# Fitting an antibody to an acidic, tryptophan-rich surface

A surface that mixes carboxylates with tryptophans poses a double problem. Acidic groups need polar partners to replace the water they lose on binding, while aromatic rings need close nonpolar cover. Here an antibody Fv faces such a site on the BP74 N-terminal domain-containing protein from Imperialibacter. All structures and outcomes are computed, and none are measured.

Target sequence: MSIRHFFILLLSGLALAGCGVTDDDIPKNETTVFFLVTEFGAEKGDSYILPLSSAEDIAKARAIVADRNNEALDRLVVAKVAATDGTETYLNKDLLRNVTWSWKVTEFSGFAGSTIEILDGGPQDVENDMDWWFDNTGQEEGTGNIGFWGYTVQREVSPEEIKK

Starting design: VH: EVQLVQSGAEVKKPGASVKVSCKASGYTFTRRSIHWVRQAPGQGLEWIGGIKPYSGYTFYRRKFQGRVTMTADTSTSTVYMELSSLRSEDTAVYYCARTLLYSKDFDYWGQGTLVTVSS VL: DVQVTQSPSSLSASVGDRVTITCRSSESVLNIFGKNLLSWYLHKPGKAPQLLIYEASKRLSGVPDRFSGSGSGTDFTLTISSLQPEDFATYYCQQAFSRPLTFGQGTKVEIK

Structure prediction before any mutation:
Amino acid sequence: MSIRHFFILLLSGLALAGCGVTDDDIPKNETTVFFLVTEFGAEKGDSYILPLSSAEDIAKARAIVADRNNEALDRLVVAKVAATDGTETYLNKDLLRNVTWSWKVTEFSGFAGSTIEILDGGPQDVENDMDWWFDNTGQEEGTGNIGFWGYTVQREVSPEEIKK
Amino acid sequence: EVQLVQSGAEVKKPGASVKVSCKASGYTFTRRSIHWVRQAPGQGLEWIGGIKPYSGYTFYRRKFQGRVTMTADTSTSTVYMELSSLRSEDTAVYYCARTLLYSKDFDYWGQGTLVTVSS
Amino acid sequence: DVQVTQSPSSLSASVGDRVTITCRSSESVLNIFGKNLLSWYLHKPGKAPQLLIYEASKRLSGVPDRFSGSGSGTDFTLTISSLQPEDFATYYCQQAFSRPLTFGQGTKVEIK
């Protein structure tokens, strides 16, 4: 029995608690945990939502949140992004500013070490010129990548909190 | 237009400290990191470290760890670099530079600040 | 740390010459998005460095097209197709793949 099969079985027992959101755009995994991503040390400014569905990724994110001052952790968020189509309105939220982005995270790529410089910029820079951002960071049409240095998971958030 | 304007030249004795300022204009100060690079006489370019101005997050090259401090004042759009326990080999022109949006390449540089360390 | 090494350390050339400078990185600077995070600068005494090329081959806006960059992974080249009087300077490569950010030792291009 492979570790992947065991991992999948562990995830299958959970469902998102409803708060009036339809599930049409939520990943088909039975468990998704959402994290607020902010610039380290910032209480204001740009933020975005990171959905994680793998138990391994969720555990890594929780470890980062629990030990936020540990610079040795691989804590830089690397992810794919795309324009929102208006169907997953809680995934494109800038929670700290209580506004929305025209883009959202579509795929988590991993946590990178603090010494690896993936991309500069921030969430607002994607918003300012999405076509340019996607053309210059993406490997597939209509997609881009993010890896803003200094940004990491701050805390878990619920769909109820995001929609407020 | 983007500008980075640095403070003037400094002459210091060994063991002293120097604080160089870099005032940014023409762009949103908090959206780009500022880095410091120096060039000693007859030498190449040497990266010292960088700062993200909004949070104050910094990373320093190991050889400067413990001697360098970078800070940012968002109200004046100014970054500071302080280098302590100066030695003669710290004599150099010190540059601040802004990163490109999507990489750690430096598209705008300050004019440079000569720091001379001599007895 | 990722080190970058330039060759040659200096060269003499005449206006109109084709000039080639190489940069070798101790580790690949190709990131997970397929970008080679290597840049080239021109530096004249008493002036700030000028960015010419980023991501190995992209010219910064306003840089003349006689400057071109090529290469991938660990081996990179800056080419000046027809040297002009204002091109006599020291050239540096820089890797932006990982901290600490590192520059090559420089290549001085001198008039023959």
């Amino acid at each position: 029995m492979s570790i992947r099969h065991f991992f999948i079985l562990l995830l299958s027992g959970l469902a998102l608690a409803g708060c009036g959101v339809t599930d049409d755009d939520i990943p088909k995994n039975e468990t998704t945990v959402f994290f607020l991503v902010t610039e380290f040390g910032a209480e204001k400014g740009d933020s975005y939502i990171l959905p994680l569905s793998s138990a391994e990724d969720i555990a890594k994110a929780r470890a980062i949140v629990a030990d936020r001052n540990n610079e040795a952790l691989d804590r830089l968020v690397v992810a794919k992004v795309a324009a929102t189509d208006g169907t997953e309105t809680y995934l494109n939220k800038d929670l700290l500013r209580n506004v929305t982005w025209s883009w959202k995270v579509t795929e988590f790529s991993g946590f990178a070490g603090s010494t690896i410089e993936i991309l500069d910029g921030g969430p607002q820079d994607v918003e300012n010129d999405m076509d340019w951002w996607f053309d210059n960071t993406g490997q597939e049409e209509g997609t881009g990548n993010i890896g803003f240095w200094g940004y990491t998971v701050q805390r878990e958030v619920s769909p109820e909190e995001i929609k407020k | 237009e983007v500008q980075l304007v640095q403070s003037g030249a400094e002459v210091k004795k060994p063991g002293a400290s120097v604080k160089v300022s870099c005032k940014a204009s023409g762009y949103t100060f908090t959206r780009r990191s500022i880095h410091w690079v120096r060039q000693a006489p007859g030498q190449g370019l040497e990266w010292i470290g960088g700062i993200k101005p909004y949070s104050g997050y910094t990373f320093y090259r190991r050889k400067f760890q413990g001697r360098v401090t970078m800070t940012a004042d968002t109200s004046t759009s100014t970054v500071y670099m302080e280098l302590s326990s100066l030695r003669s080999e710290d004599t150099a022109v010190y540059y601040c530079a802004r990163t490109l949006l999507y990489s750690k390449d430096f598209d705008y540089w300050g004019q440079g600040t000569l720091v001379t360390v001599s007895s | 740390d990722v080190q970058v090494t330039q060759s040659p350390s200096s060269l003499s050339a005449s206006v109109g010459d084709r000039v080639t400078i190489t940069c070798r990185s101790s580790e690949s600077v190709l990131n997970i998005f397929g970008k080679n995070l290597l840049s080239w600068y021109l530096h004249k005494p008493g002036k700030a460095p000028q960015l010419l090329i980023y991501e190995a081959s992209k010219r910064l806006s306003g840089v003349p097209d006689r400057f071109s960059g090529s290469g991938s992974g660990t081996d990179f080249t800056l080419t000046i197709s027809s040297l002009q009087p204002e091109d006599f300077a020291t050239y540096y490569c820089q890797q932006a793949f990982s901290r600490p950010l590192t520059f090559g030792q420089g290549t001085k291009v001198e008039i023959k």

The prefixes H: and L: mark the binder's heavy and light chains, and target residues have no prefix. Numbering is sequential along each chain. Each step modifies the baseline, the best design so far.

## 1. H:Tyr54Asn

In CDR-H2, H:Tyr54 only grazes Lys44 and Gly45. Its replacement with asparagine is predicted to stabilize the complex and enters the baseline. The asparagine holds no steady contact, although L:Phe97 now meets Ile116. Local contacts do not explain the gain.

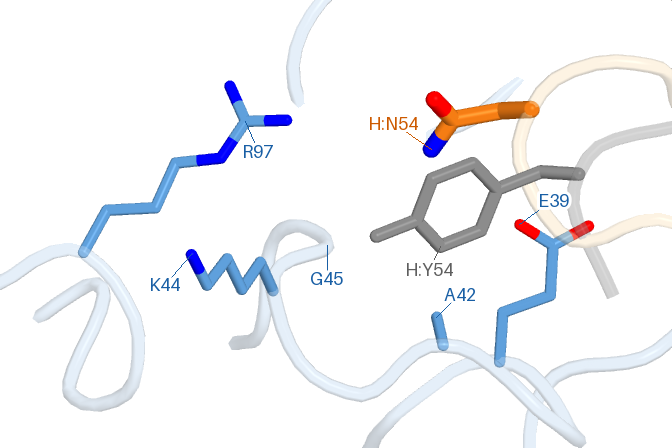
H:Tyr54Asn, with the old side chain gray, the new one orange and target residues, including Glu39, Lys44 and Gly45, blue. Dashes in these pictures mark polar contacts in a single prediction; the description keeps to bonds found in a majority of the models.

## 2. H:Arg31Tyr

H:Arg31 of CDR-H1 brushes Asp125. With tyrosine there, predicted affinity falls sharply, and the baseline stands. No reliable pose emerges, but the positive charge may matter near this acidic patch even without close contact.

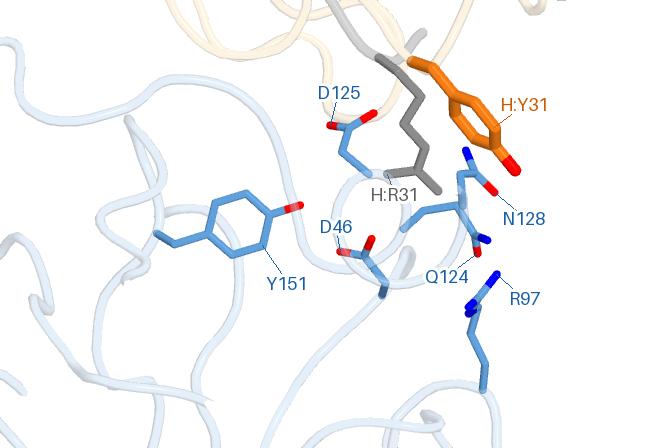
H:Arg31Tyr with Asp46, Gln124 and Asp125.

## 3. H:Lys104Pro

Proline replaces a CDR-H3 lysine that lies against Asp120 and Trp149. The predicted effect is strongly negative, so lysine stays. The variant cannot be placed with confidence. Proline removes a charge and restricts the backbone, and either could be responsible.

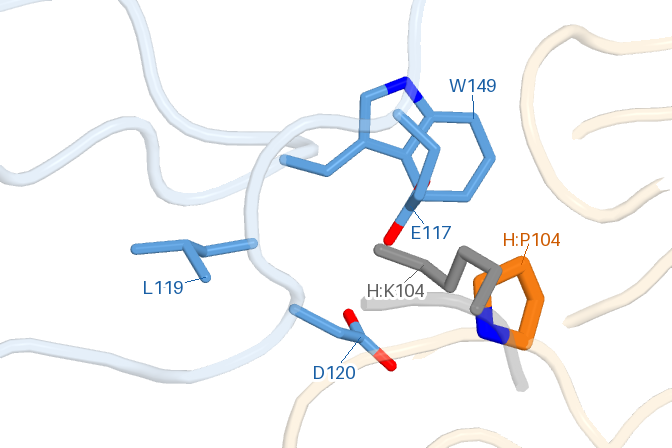
H:Lys104Pro with Glu117, Asp120 and Trp149.

## 4. L:Arg99Gln

In CDR-L3, L:Arg99 hydrogen-bonds to the Ser114 backbone, pairs backbones with Thr115, and rests against Thr115 and Trp149. Predicted affinity rises with glutamine, and the change is kept.

Glutamine gives up Ser114, preserves the other contacts and adds Ile118. Elsewhere, H:Asn54 and the H:Ser55 backbone gain hydrogen bonds to Glu39, and H:Leu101 bonds to the Gly121 backbone, while H:Lys52 loses Gly121 and L:Phe97 leaves Ile116. A shorter, neutral side chain may sit more easily on this partly nonpolar patch.

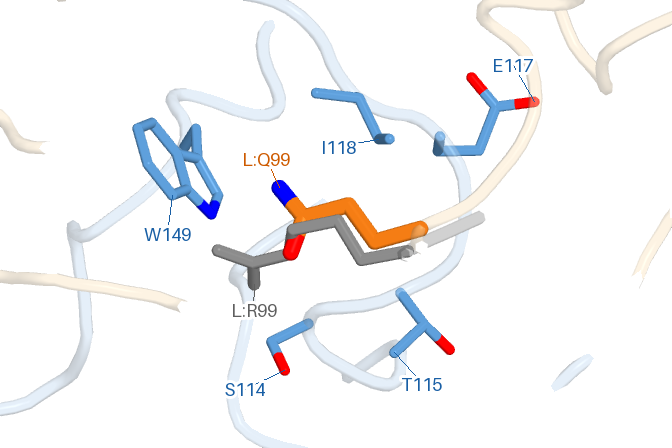
L:Arg99Gln with Ser114, Thr115, Ile118 and Trp149.

## 5. L:Ile32Leu

L:Ile32 of CDR-L1 touches Glu117 and hydrogen-bonds through its backbone to Gln139. Leucine is predicted to destabilize the complex greatly and is discarded. It finds no lasting contact, and the backbone bonds just gained by H:Ser55 and H:Leu101 disappear. Because the two residues are isomers, branching probably matters more here than hydrophobicity.

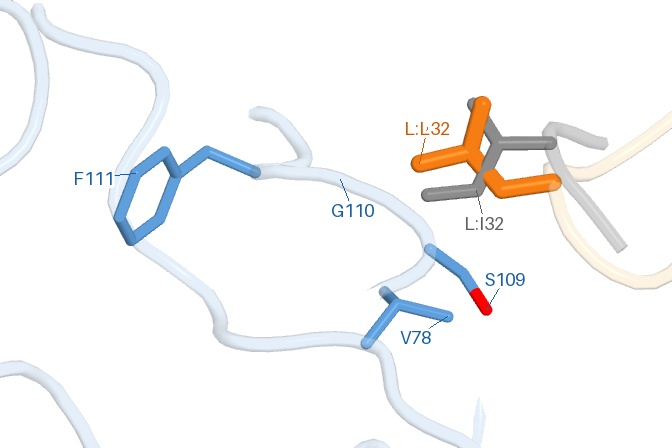
L:Ile32Leu with Val78, Ser109 and Phe111, the old binder overlaid on the new pose.

## 6. H:Lys104Pro

This change recurs on the updated baseline, where H:Lys104 contacts Ile118 and Trp149. Predicted affinity again falls steeply, and lysine is retained. Proline has no steady partner, the binder shifts, and CDR-H2 loses hydrogen bonds to Glu39. The lysine apparently helps position more than its own loop.

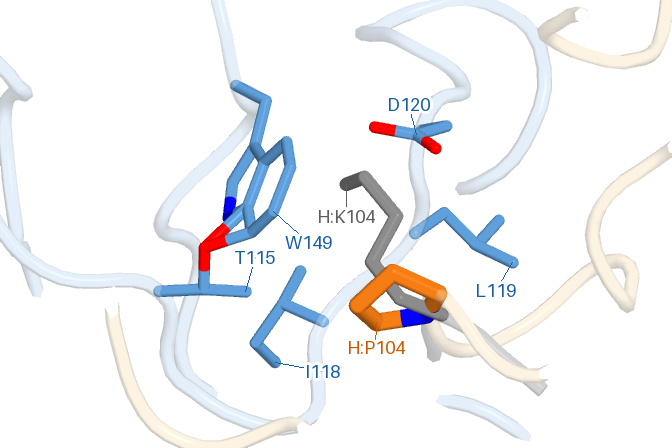
H:Lys104Pro with Ile118, Asp120 and Trp149.

## 7. H:Ser55Ile

In CDR-H2, H:Ser55 hydrogen-bonds to Glu39 through side chain and backbone, and also touches Ala42. Isoleucine has a strongly negative predicted effect and is not adopted. No trustworthy pose results. A branched hydrocarbon cannot replace the hydroxyl's bond and may crowd the carboxylate.

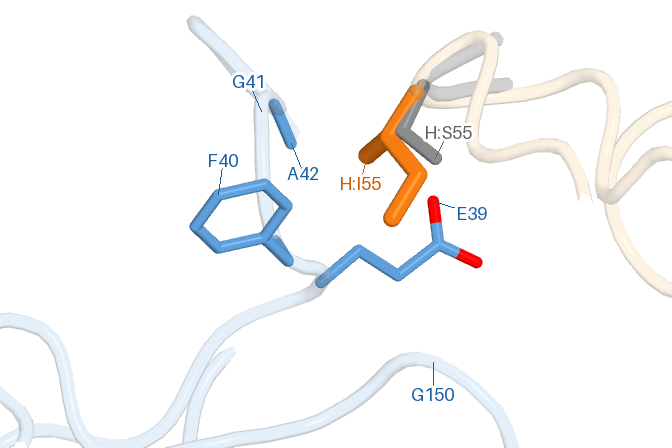
H:Ser55Ile with Glu39 and Ala42, the variant overlaid on the earlier pose.

## 8. H:Ser55Asn + H:Leu101Lys

The serine beside Glu39 changes together with H:Leu101 of CDR-H3, which pairs backbones with Gly121 and touches Asp125. Predicted affinity falls far below that of the baseline, which is kept.

H:Asn55 still bonds to Glu39, but no longer through its backbone. H:Lys101 forms a salt bridge with Asp129 and meets Trp132, yet loses Gly121, and H:Lys52 parts from Glu39. The new ion pair seemingly cannot repay these losses, though neither change can be blamed alone.

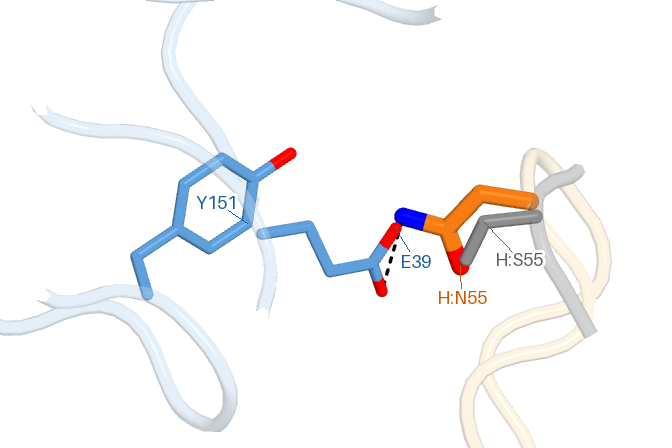
H:Ser55Asn with Glu39 and Tyr151, the old binder overlaid on the new pose.

## 9. H:Arg31Thr

In the current baseline, H:Arg31 forms a salt bridge with Asp125. Threonine is predicted to destabilize the complex severely, so arginine remains. Threonine makes no persistent contact, and hydrogen bonds to Glu39 are lost, although H:Lys104 gains a salt bridge with Glu117. As with tyrosine, removing a long cationic side chain is the likely cost.

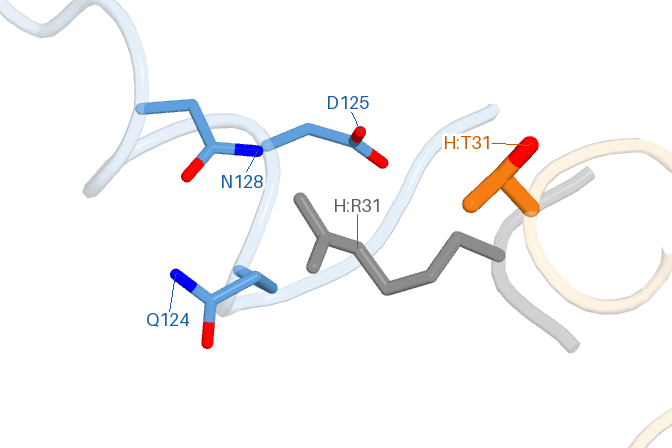
H:Arg31Thr with Gln124, Asp125 and Asn128.

## 10. H:Ser55His + H:Leu101Val

Histidine replaces the serine bonded to Glu39, and valine replaces the leucine beside Gly121 and Asp125. The predicted effect is large and negative, leaving the baseline unchanged. Without a dependable pose, the cause is unresolved: the bulkier ring, the shorter branched side chain or both could contribute.

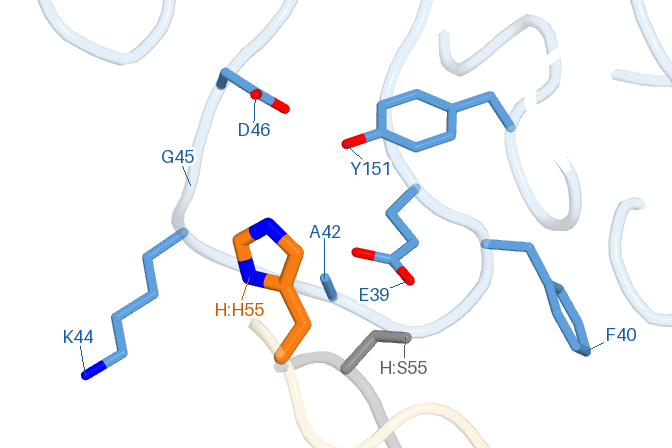
H:Ser55His with Glu39, Ala42 and Lys44.

## 11. H:Tyr102Met + L:Lys58Gln

H:Tyr102 of CDR-H3 leans on Trp132 and Trp133, while L:Lys58 of CDR-L2 hydrogen-bonds to Asn136. Predicted affinity rises sharply, and both changes carry forward.

Methionine keeps the tryptophan contacts, reaches Asn136 and Thr137, and pairs backbones with Asp120. L:Gln58 has no stable partner. H:Leu101 now also meets both tryptophans, and H:Lys52 gains Tyr151 while losing its salt bridge to Glu39. Flexible methionine may follow this helical surface better than a rigid ring, but this step cannot separate the two changes.

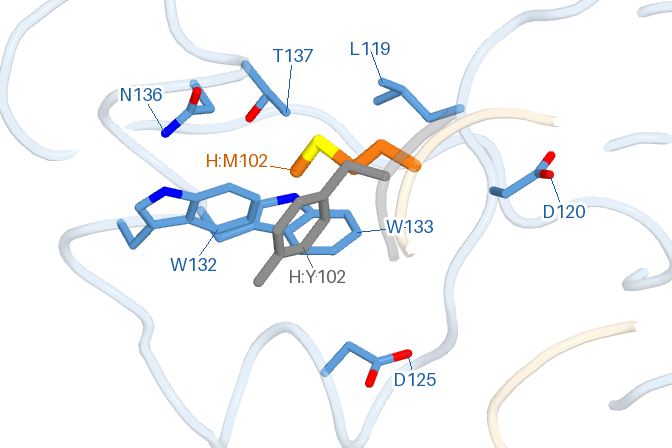
H:Tyr102Met with Asp120, Trp132, Trp133, Asn136 and Thr137.

## 12. H:Ser55Tyr

H:Ser55 still holds Glu39 through its hydroxyl and backbone. Tyrosine is predicted to destabilize the complex greatly and is set aside. It touches Glu39 and Ala42 and bonds to the Lys44 backbone, but forfeits the hydrogen bonds to Glu39. H:Lys52 also loses Glu39 and Tyr151. Every replacement tried here is larger than serine, suggesting that space is tight.

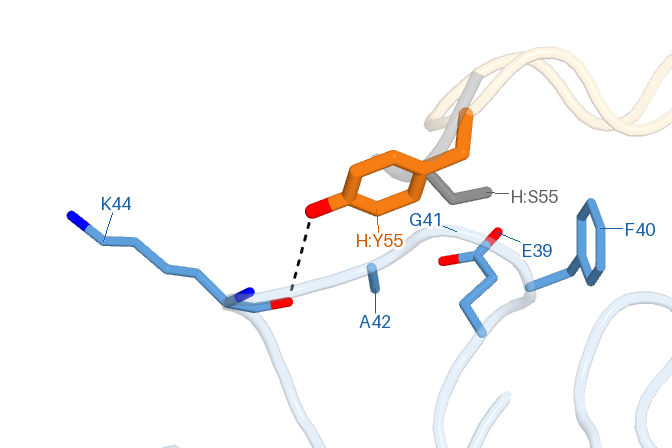
H:Ser55Tyr with Glu39, Ala42 and Lys44.

## 13. H:Leu101Gly

H:Leu101 now lies against Asp125, Trp132 and Trp133, with its backbone bonded to Gly121. Predicted affinity falls steeply with glycine, so leucine stays. The pose is uncertain, but removing the side chain probably uncovers the tryptophans and loosens the loop.

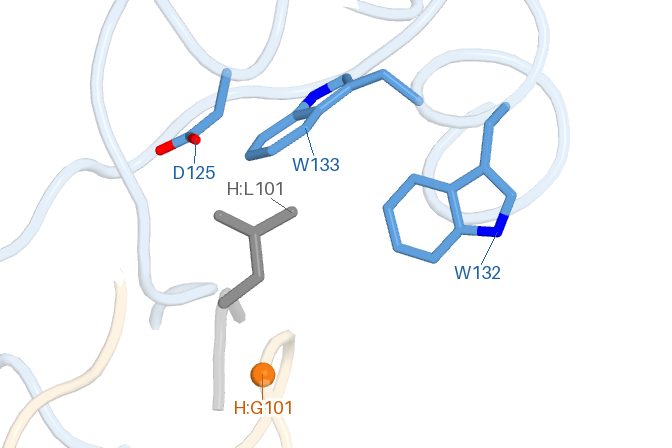
H:Leu101Gly with Asp125, Trp132 and Trp133.

## 14. H:Met102Tyr

Tyrosine returns while L:Gln58 remains, replacing a methionine that contacts Asp120, Trp132, Trp133, Asn136 and Thr137. The predicted effect is strongly negative, and methionine is retained. Tyrosine keeps only the tryptophan contacts. This reversal isolates methionine's contribution and supports it as the main source of the gain in step 11.

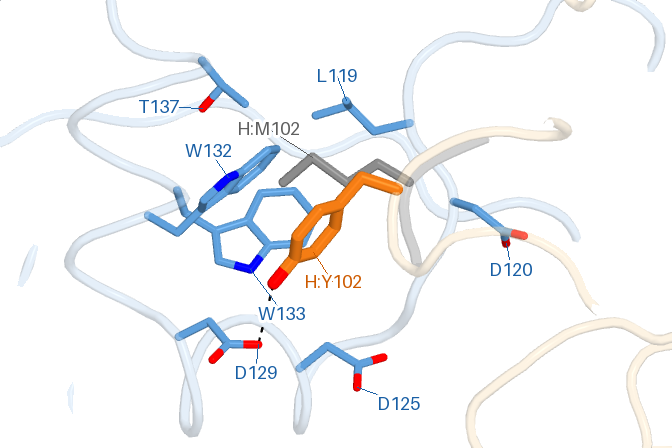
H:Met102Tyr with Asp120, Trp132, Trp133 and Thr137.

## 15. H:Ser33Val

H:Ser33 of CDR-H1 makes only glancing contact with Trp149. With valine, predicted affinity falls heavily, and the baseline holds. No convincing pose is found, and so faint a contact does not explain the loss. Serine's small size or its hydroxyl, which bonds to Asp120 in the starting design, may be needed.

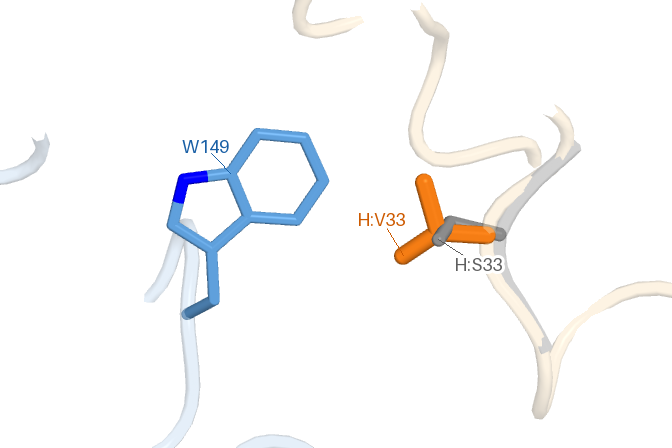
H:Ser33Val with Trp149, the variant overlaid on the earlier pose.

## 16. H:Lys52Asn

H:Lys52 of CDR-H2 runs along Glu39, Trp149, Gly150 and Tyr151 and hydrogen-bonds to the Trp149 backbone. Asparagine is predicted to destabilize the complex severely and is rejected. It merely skims Gly121, the binder moves, and H:Asn54 and H:Ser55 lose contacts with Glu39. It probably lacks the reach and charge to anchor this loop.

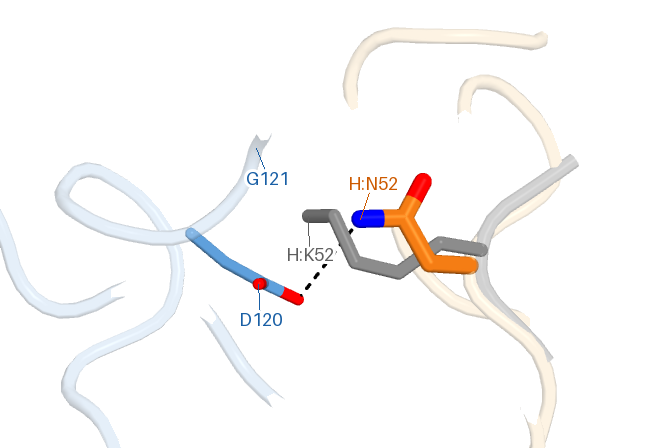
H:Lys52Asn with Asp120 and Gly121, the old binder overlaid on the new pose.

## The resulting design and what the predictions favor

The best design carries H:Tyr54Asn + H:Tyr102Met + L:Lys58Gln + L:Arg99Gln. Its interface is modelled with confidence, and its predicted affinity is far above that of the start.

Final sequence: VH: EVQLVQSGAEVKKPGASVKVSCKASGYTFTRRSIHWVRQAPGQGLEWIGGIKPNSGYTFYRRKFQGRVTMTADTSTSTVYMELSSLRSEDTAVYYCARTLLMSKDFDYWGQGTLVTVSS VL: DVQVTQSPSSLSASVGDRVTITCRSSESVLNIFGKNLLSWYLHKPGKAPQLLIYEASQRLSGVPDRFSGSGSGTDFTLTISSLQPEDFATYYCQQAFSQPLTFGQGTKVEIK

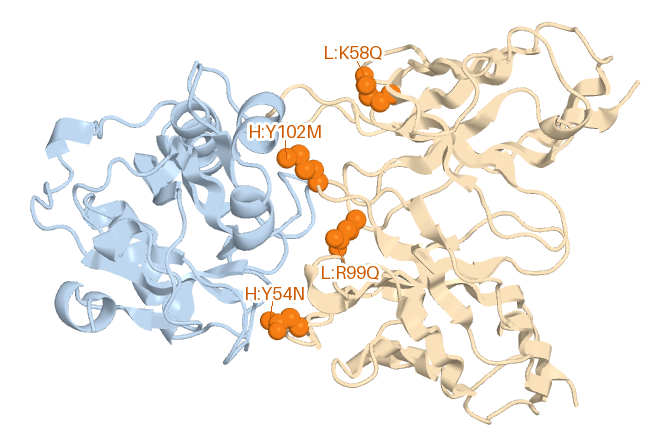
The final complex, with the target pale blue, the binder pale orange and side chains that differ from the start as orange spheres.

The predictions favor flexible nonpolar side chains, H:Leu101 and H:Met102, against Trp132 and Trp133, with their backbones bonded to Gly121 and Asp120. Near the acidic groups they favor long cations: H:Lys104 by Glu117 and Asp120, H:Lys52 between Glu39 and Trp149, and H:Arg31 near Gln124 and Asp125. Small hydroxyl residues suit H:33 and H:55, while neutral amides are preferred to the original residues at H:54 and L:99. L:Ile32, with the untested L:Phe33, covers the nonpolar patch around Ile118.

They disfavor added bulk at H:33 or H:55, loss of those positive charges, glycine at H:101, tyrosine at H:102, proline at H:104, and even the seemingly conservative leucine at L:32.